A nanobody against the ribonuclease P protein of Deferribacter

The binder covered a surface of the Deferribacter ribonuclease P protein component made of β-strands with adjoining helices and loops. Aromatic and aliphatic side chains lay there among polar and charged ones, many of them lysines. Every structure and binding outcome described here was computed, and none was measured.

Target sequence: MKFTFKKYERIRKKKEFEHVFSSGRWLNSKYVDICYAFGQSRKAGFIVSKKISKKAVIRNKVKRKLREIYRLNKHSLPDNLQLIIVAKKGVDKLKYSDLENEIKTLFNYISDKID

Starting nanobody: QVQLQESGGGLVQAGGSLRLSCAASGSVSSLPTRTWYRQAPGKQREWVATMLSDGLTFYASSVEGRFTLSRDNAKNTVYLQMNSLKPEDTAVYYCNLYEPPTDYWGQGTQVTVSS

A model of the two together, with the target as the first chain:
């Protein structure tokens, strides 16, 4: 089982995000929200808006944390699930382990909902 | 149980404005994500805009810059301000609230934009 996160697994263009938003469902949580939908392949995207921080360095650090957590935990999800993780206020001050635990809890919920 | 009531639809000339309301009542958790969809006759339901629990908003490309979400937390109501309306905006507009595992929908409000 590979824990890579290849270019073809990434959602990057506005149209790609919009496609997931239009067909997906939202899970709300304290430091992240997740929109998830089924598609043809495993894909993930990450949004860290200027509402989190006006400093690009901070936003990029948060985005890297989210990508790492996804990369290491994606196999708990179906291989045709596409999702977008949206950072919320306070995430930039959160310990990696607390953010990871929150996301893993959400991934477990999604997996339990999917028969 | 949650009940959603849309209002504010009507007939308006192209270039005009309308404000839709989505009032939620019943046993809602905290401020859940609210989404607007629209459906024209013979077409699939189209995503319009989403407001997350923390107030972050997303818009379909077709409405971005013209439509604006806002909310009144005391009334548990989300508003969709629709400006610069075009005939292609003609549809029944639906409010959706997803409280897993249940989707809640209102009955819809008709928006008709004449040339």
């Amino acid at each position: 089982m590979k824990f890579t996160f290849k270019k073809y697994e990434r959602i990057r263009k506005k149209k790609e995000f919009e496609h997931v938003f239009s067909s997906g469902r939202w899970l709300n949580s304290k430091y992240v929200d997740i929109c998830y939908a089924f598609g043809q392949s495993r894909k993930a995207g990450f949004i860290v808006s200027k509402k989190i921080s006006k400093k690009a360095v901070i936003r990029n650090k948060v985005k890297r944390k989210l990508r790492e957590i996804y990369r290491l935990n994606k196999h708990s999800l179906p291989d045709n699930l596409q999702l977008i993780i949206v950072a919320k206020k306070g995430v930039d001050k959160l310990k990696y382990s607390d953010l990871e635990n929150e996301i893993k809890t959400l991934f477990n919920y999604i997996s339990d909902k999917i028969d | 149980q949650v009940q959603l009531q849309e209002s504010g639809g009507g007939l308006v000339q192209a270039g005009g404005s309308l404000r839709l309301s989505c009032a939620a009542s019943g046993s809602v958790s905290s401020l859940p994500t609210r989404t607007w969809y629209r459906q024209a006759p013979g077409k699939q339901r189209e995503w319009v805009a989403t407001m997350l629990s923390d107030g972050l908003t997303f818009y379909a490309s077709s409405v971005e810059g013209r439509f604006t979400l806002s909310r009144d937390n005391a009334k548990n109501t989300v508003y969709l301000q629709m400006n610069s309306l075009k005939p292609e905006d003609t549809a029944v507009y639906y409010c959706n609230l997803y409280e897993p595992p249940t989707d809640y929908w209102g009955q819809g409000t008709q928006v008709t934009v004449s040339s």

Residues are numbered sequentially along each chain, without an antibody scheme. At the start, the binder's T33 (CDR1) and T50, L52 and F58 (CDR2) covered a hydrophobic patch formed by target F21, W26, I47 and V86. The binder's framework residues W47, S61 and E64 met the helical stretch from target K14 to S22, while CDR3 reached target R25, L27 and Y109. Each design was made from, and compared with, the best one so far, called the working design.

1. P32W, in CDR1, was predicted to strengthen binding greatly and gave the new working design. Both proline and tryptophan only grazed target N28, so direct contact did not explain the gain. Elsewhere, binder D54 gained a backbone hydrogen bond to target K51, and binder Y98 lost its hydrogen bond to target Y36. Replacing the rigid proline may have let the loops settle differently.

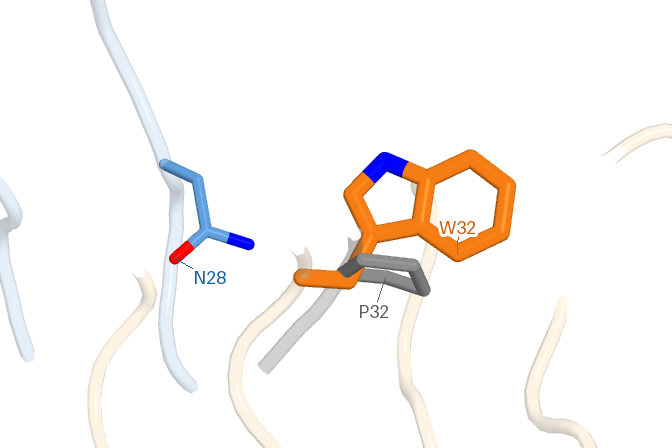
P32W beside target N28, with the old side chain gray, the new one orange and the target's residues blue. Each close-up shows one of several predicted models, with close polar atoms joined by dashes; the text counts only contacts that most of the models share.

2. T50L+P100N+D103N was predicted to weaken binding greatly. Binder position 50 moved from target W26 to F21, and position 100 kept target L27 but left Y109. The neutral asparagine at 103 gave up the salt bridge to target R25, a plausible cost that could not be separated from the others.

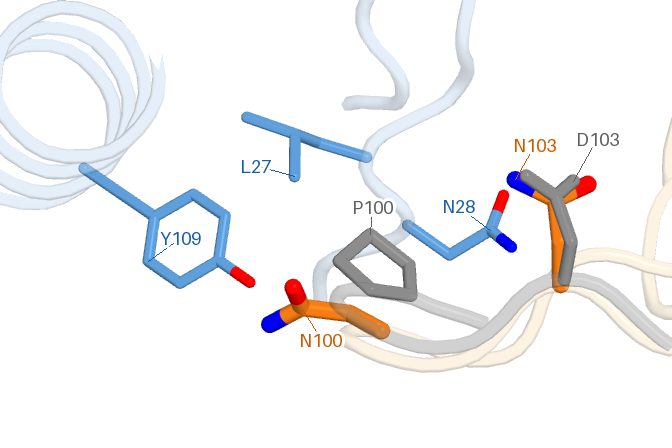
P100N+D103N near target L27, N28 and Y109, with the old binder laid onto the new pose.

3. L56A+F58S+Y98Q made the nanobody far less likely to bind, by the model. No reliable pose emerged, so the new contacts were unknown. Previously, binder L56 had rested on target S49, binder F58 on target F21, W26 and I47, and binder Y98 on target R25. Shrinking all three may have removed too much contact surface.

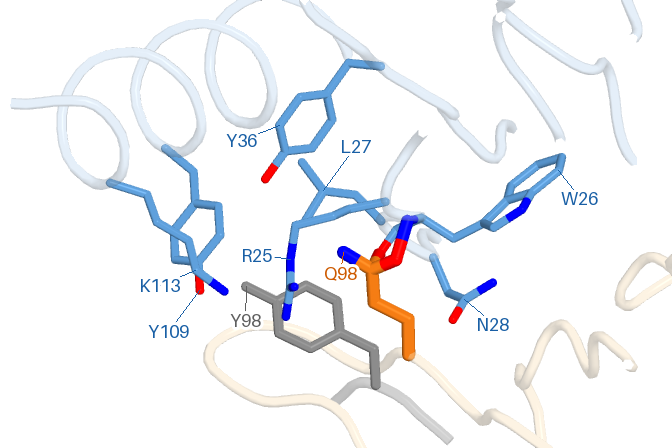
Y98Q with target R25, W26 and Y36.

4. T50R+D54E+G55N, all in CDR2, was predicted to be severely damaging. Again the binder could not be placed with confidence. The old residues had touched target W26, K51 and K88. A long, charged arginine might fit poorly where threonine met the tryptophan, and losing glycine could have restricted the loop.

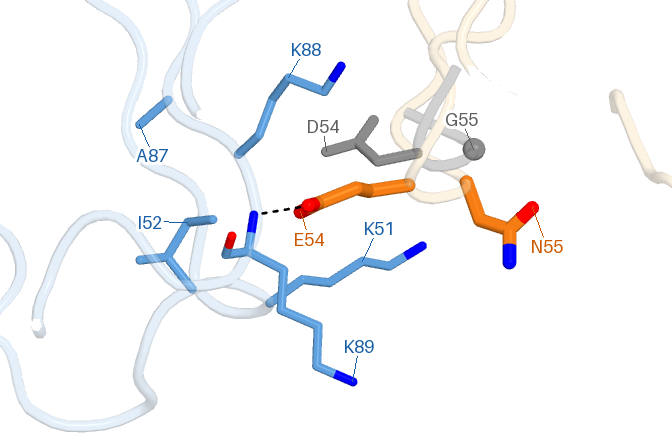
D54E+G55N with target K51, K88 and K89.

5. With D54E+L56Y+P100L, predicted binding was much weaker. Binder E54 hydrogen-bonded to target S49, binder Y56 reached target I47, and binder L100 kept only target Y109. However, the hydrogen bonds from binder T33 to target N28 and from binder S53 to target K88 disappeared, as did the contact of binder F58 with target W26. The new contacts apparently did not make up for the rearrangement.

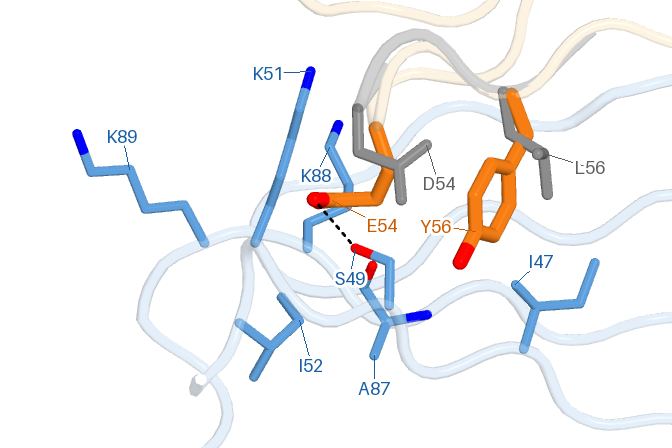
D54E+L56Y near target I47, S49 and K51, with the old binder laid onto the new pose.

6. T33A+D54E+Y98R was predicted to weaken binding sharply. Alanine lost the threonine's contact with target W26 and, lacking a hydroxyl, its hydrogen bond to target N28. Binder R98 brought a positive charge close to target R25, which probably repelled it. Either change could have outweighed the new hydrogen bond from binder E54 to the backbone of target K89.

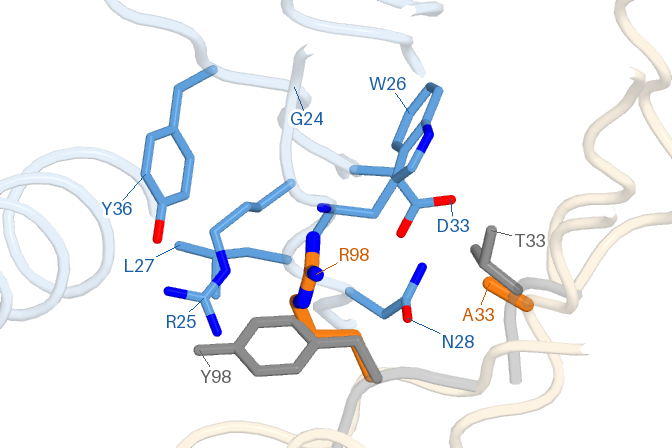
T33A+Y98R with target R25, W26 and N28.

7. S53W+G55D+Y59Q left the design less likely to bind, by the model. The tryptophan traded serine's hydrogen bond to target K88 for broad contact around target K51 and K88, the aspartate formed a salt bridge with target K51, and position 59 stayed out of contact. Meanwhile binder F58 left target W26 and I47, and binder Y98 left target R25, suggesting that gains among the lysines cost more valuable packing.

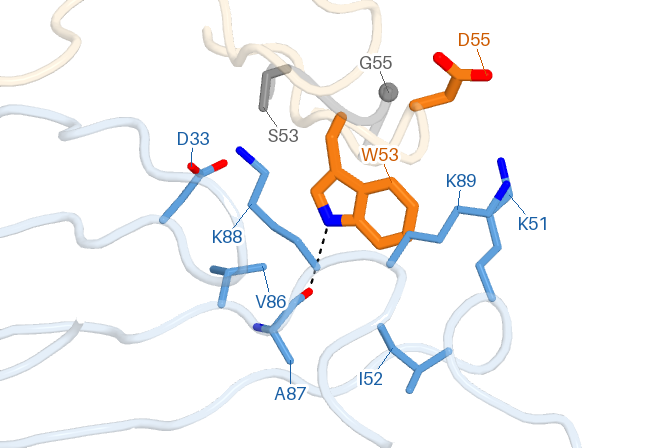
S53W+G55D with target K51, I52, K88 and K89.

8. D103E was predicted to be damaging. Both acids formed a salt bridge with target R25, so the contacts showed no cause. Glutamate is longer and more flexible, and may have made the same pairing with poorer geometry.

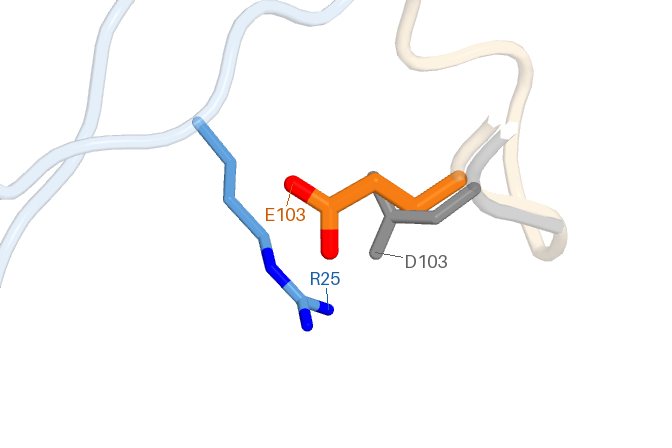
D103E beside target R25.

9. L52V+S53R+D103K was predicted to weaken binding greatly, and yielded no dependable pose. Binder S53 had hydrogen-bonded to target K88 and binder D103 had paired with target R25, so both new positive charges probably met repulsion. Valine also shortened the side chain that had spanned target W26 and V86.

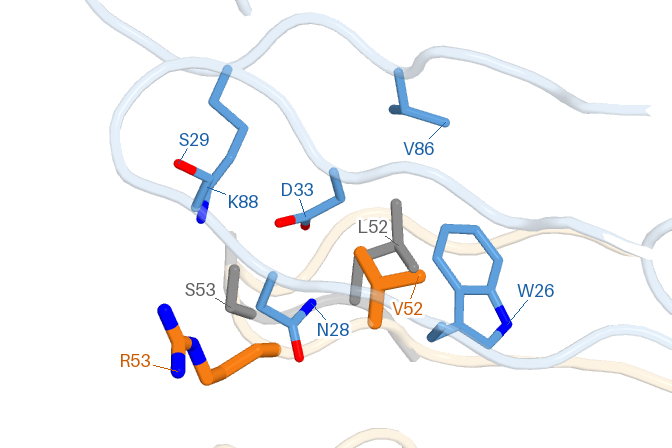
L52V+S53R with target W26, V86 and K88.

10. For T33I+L56F+F58P, the prediction was weaker binding. Isoleucine lay against target W26, N28 and D33 but could not supply threonine's hydrogen bond. Proline at 58 retained only target F21. The new phenylalanine at 56 reached target I47 and V86, which apparently did not compensate.

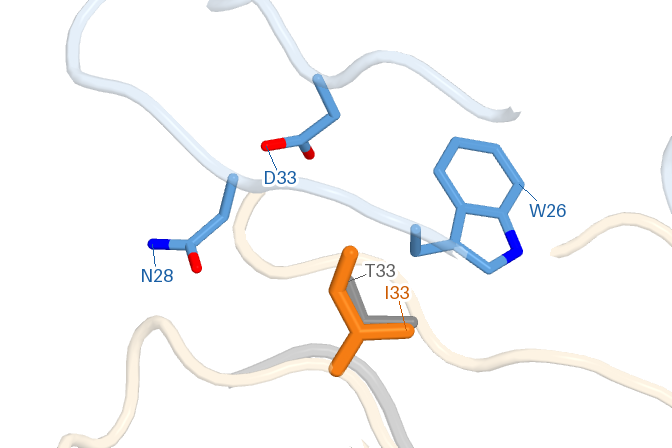
T33I with target W26, N28 and D33.

11. G55Y was predicted to be tolerated, with binding about unchanged, and was not kept. Like glycine, tyrosine only brushed target K51. The position seemed to have room for a ring but little for it to grip.

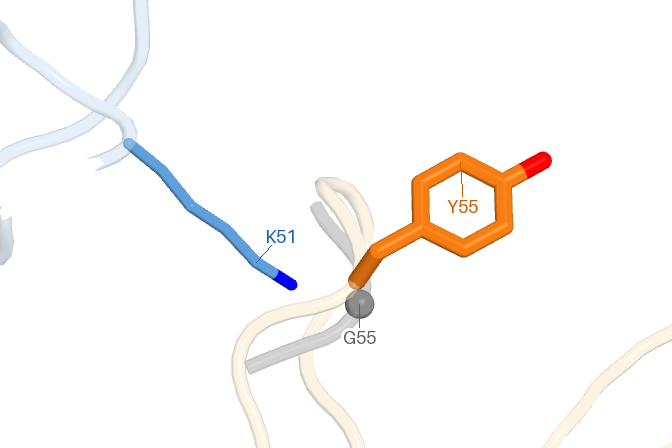
G55Y beside target K51.

12. T33S+G55E+F58L made binding far less likely, by the model. Serine preserved the hydrogen bond to target N28 but, without threonine's methyl group, lost target W26. Leucine kept target W26 but lost F21 and I47. Glutamate hardly touched target K51, and binder D54 lost its backbone hydrogen bond to that lysine. Thinner coverage of the hydrophobic patch was a likely cost, despite added framework contacts with target S22.

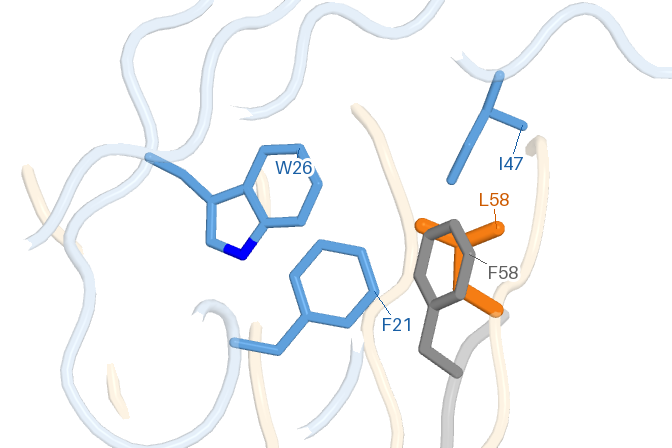
F58L with target F21, W26 and I47.

13. R34L+Y98Q+P101G was predicted to be advantageous and joined P32W in the working design. Where tyrosine had leaned on target R25, glutamine hydrogen-bonded to the backbone of target W26, as an amide can on an accessible strand. Position 34 had no stable target contact before or after, and position 101 remained marginal. The gain came despite lost hydrogen bonds to target K51 and K88, and could not be assigned to one swap. Y98Q had also appeared in design 3, showing that a poor combination need not condemn each member.

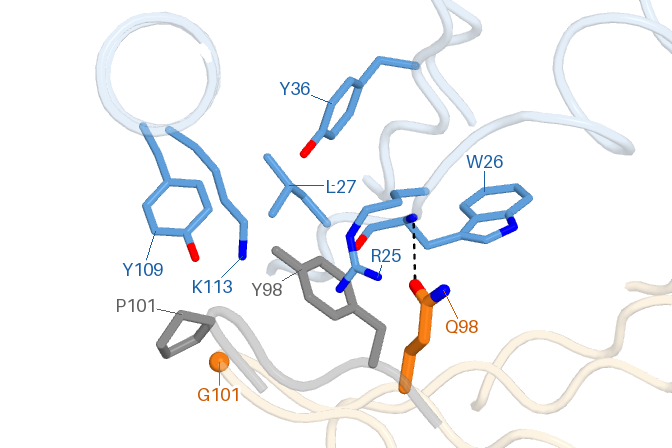
Y98Q+P101G with target R25, W26 and Y109.

14. L31R+L56F+G101S was predicted to weaken binding. Leucine at 31 had settled against target N28 and S29, whereas arginine only skimmed N28. Phenylalanine at 56 reached target V86 while binder L52 lost it, so one hydrophobic contact may simply have displaced another. Serine at 101 lost glycine's faint contact with target Y109.

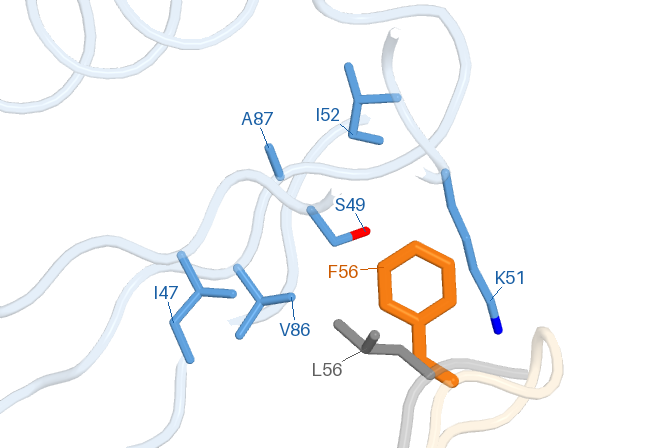
L56F with target K51 and V86.

15. D54E+E99Q+P100G was predicted to strengthen binding, and all three swaps entered the working design. Glutamate at 54 lay against target K88, which aspartate had by then only grazed, although it also approached the like charge of target D33. Positions 99 and 100 had no lasting target contact before or after, but binder G101 gained a backbone hydrogen bond to target R25, perhaps allowed by a more flexible CDR3. D54E had also occurred in designs 4 to 6, and its own contribution remained uncertain.

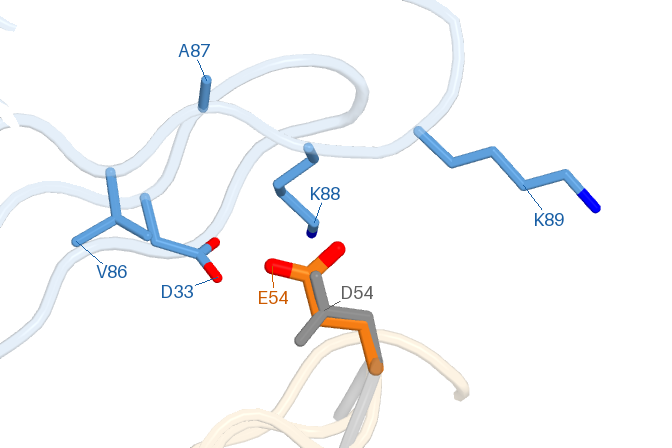
D54E with target D33 and K88.

16. L52T+F58L+D103G was less likely to bind, by the model. Threonine at 52 lost target V86, leucine at 58 lost target W26, and glycine abolished the salt bridge with target R25. New hydrogen bonds from binder S53 to target D33 apparently did not offset these losses.

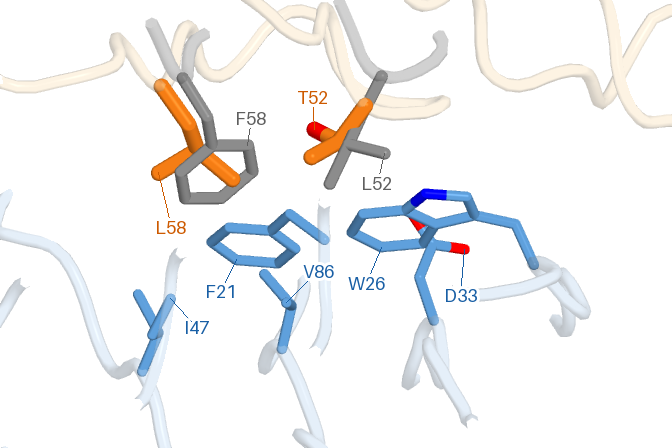
L52T+F58L with target F21, W26, I47 and V86.

17. L31M left predicted binding essentially unchanged and was not carried forward. Methionine rested on target N28 and S29 as leucine had, consistent with their similar size and nonpolar character.

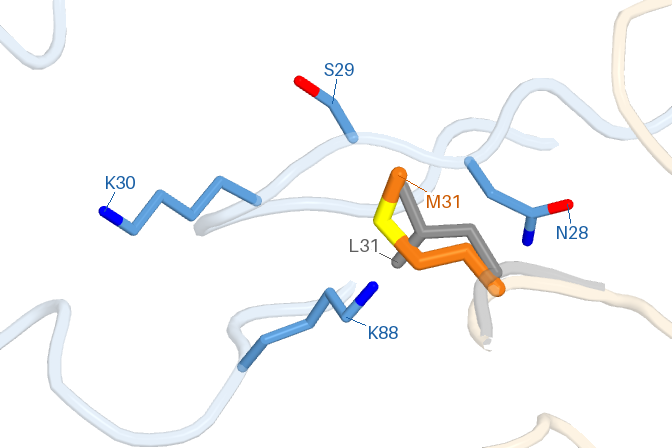
L31M beside target N28 and S29.

The best design overall was design 15, carrying P32W+R34L+D54E+Y98Q+E99Q+P100G+P101G. It had a confidently modelled interface and was predicted to bind far more strongly than the starting nanobody.

Final sequence: QVQLQESGGGLVQAGGSLRLSCAASGSVSSLWTLTWYRQAPGKQREWVATMLSEGLTFYASSVEGRFTLSRDNAKNTVYLQMNSLKPEDTAVYYCNLQQGGTDYWGQGTQVTVSS

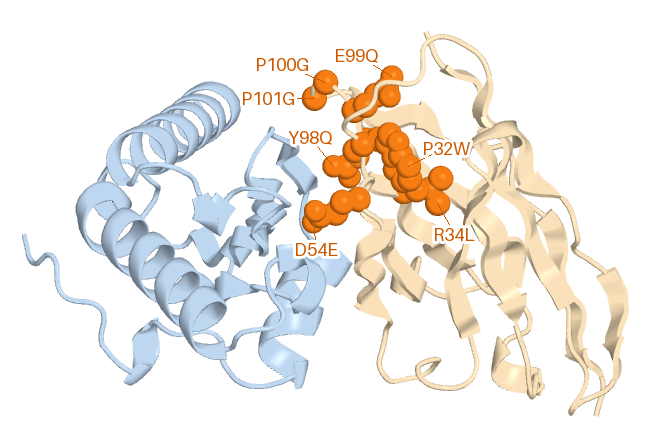
The final complex, with the target pale blue, the binder pale orange and the side chains that differ from the start as orange spheres.

Against this target, the predictions favored a binder that kept the hydrophobic patch covered. Binder F58 supplied an aromatic ring spanning target F21, W26 and I47, binder L52 bridged target W26 and V86, and binder T33 and T50 rested on target W26, with T33 also hydrogen-bonding to target N28. Most of this evidence came from combined swaps. The framework contacts through binder W47, S61 and E64 persisted but were never varied.

Around the patch, the predictions favored aspartate over glutamate at binder position 103, opposite target R25, and tryptophan over proline at 32, both shown by single swaps. Glutamine at 98 and glycines at 100 and 101 were favored only as parts of combinations, while 31 tolerated methionine and 55 tyrosine. The predictions disfavored combinations that shrank binder F58 or L52, replaced binder T33, put positive charges toward target R25 or K88, or added bulk to CDR2 at the expense of existing packing.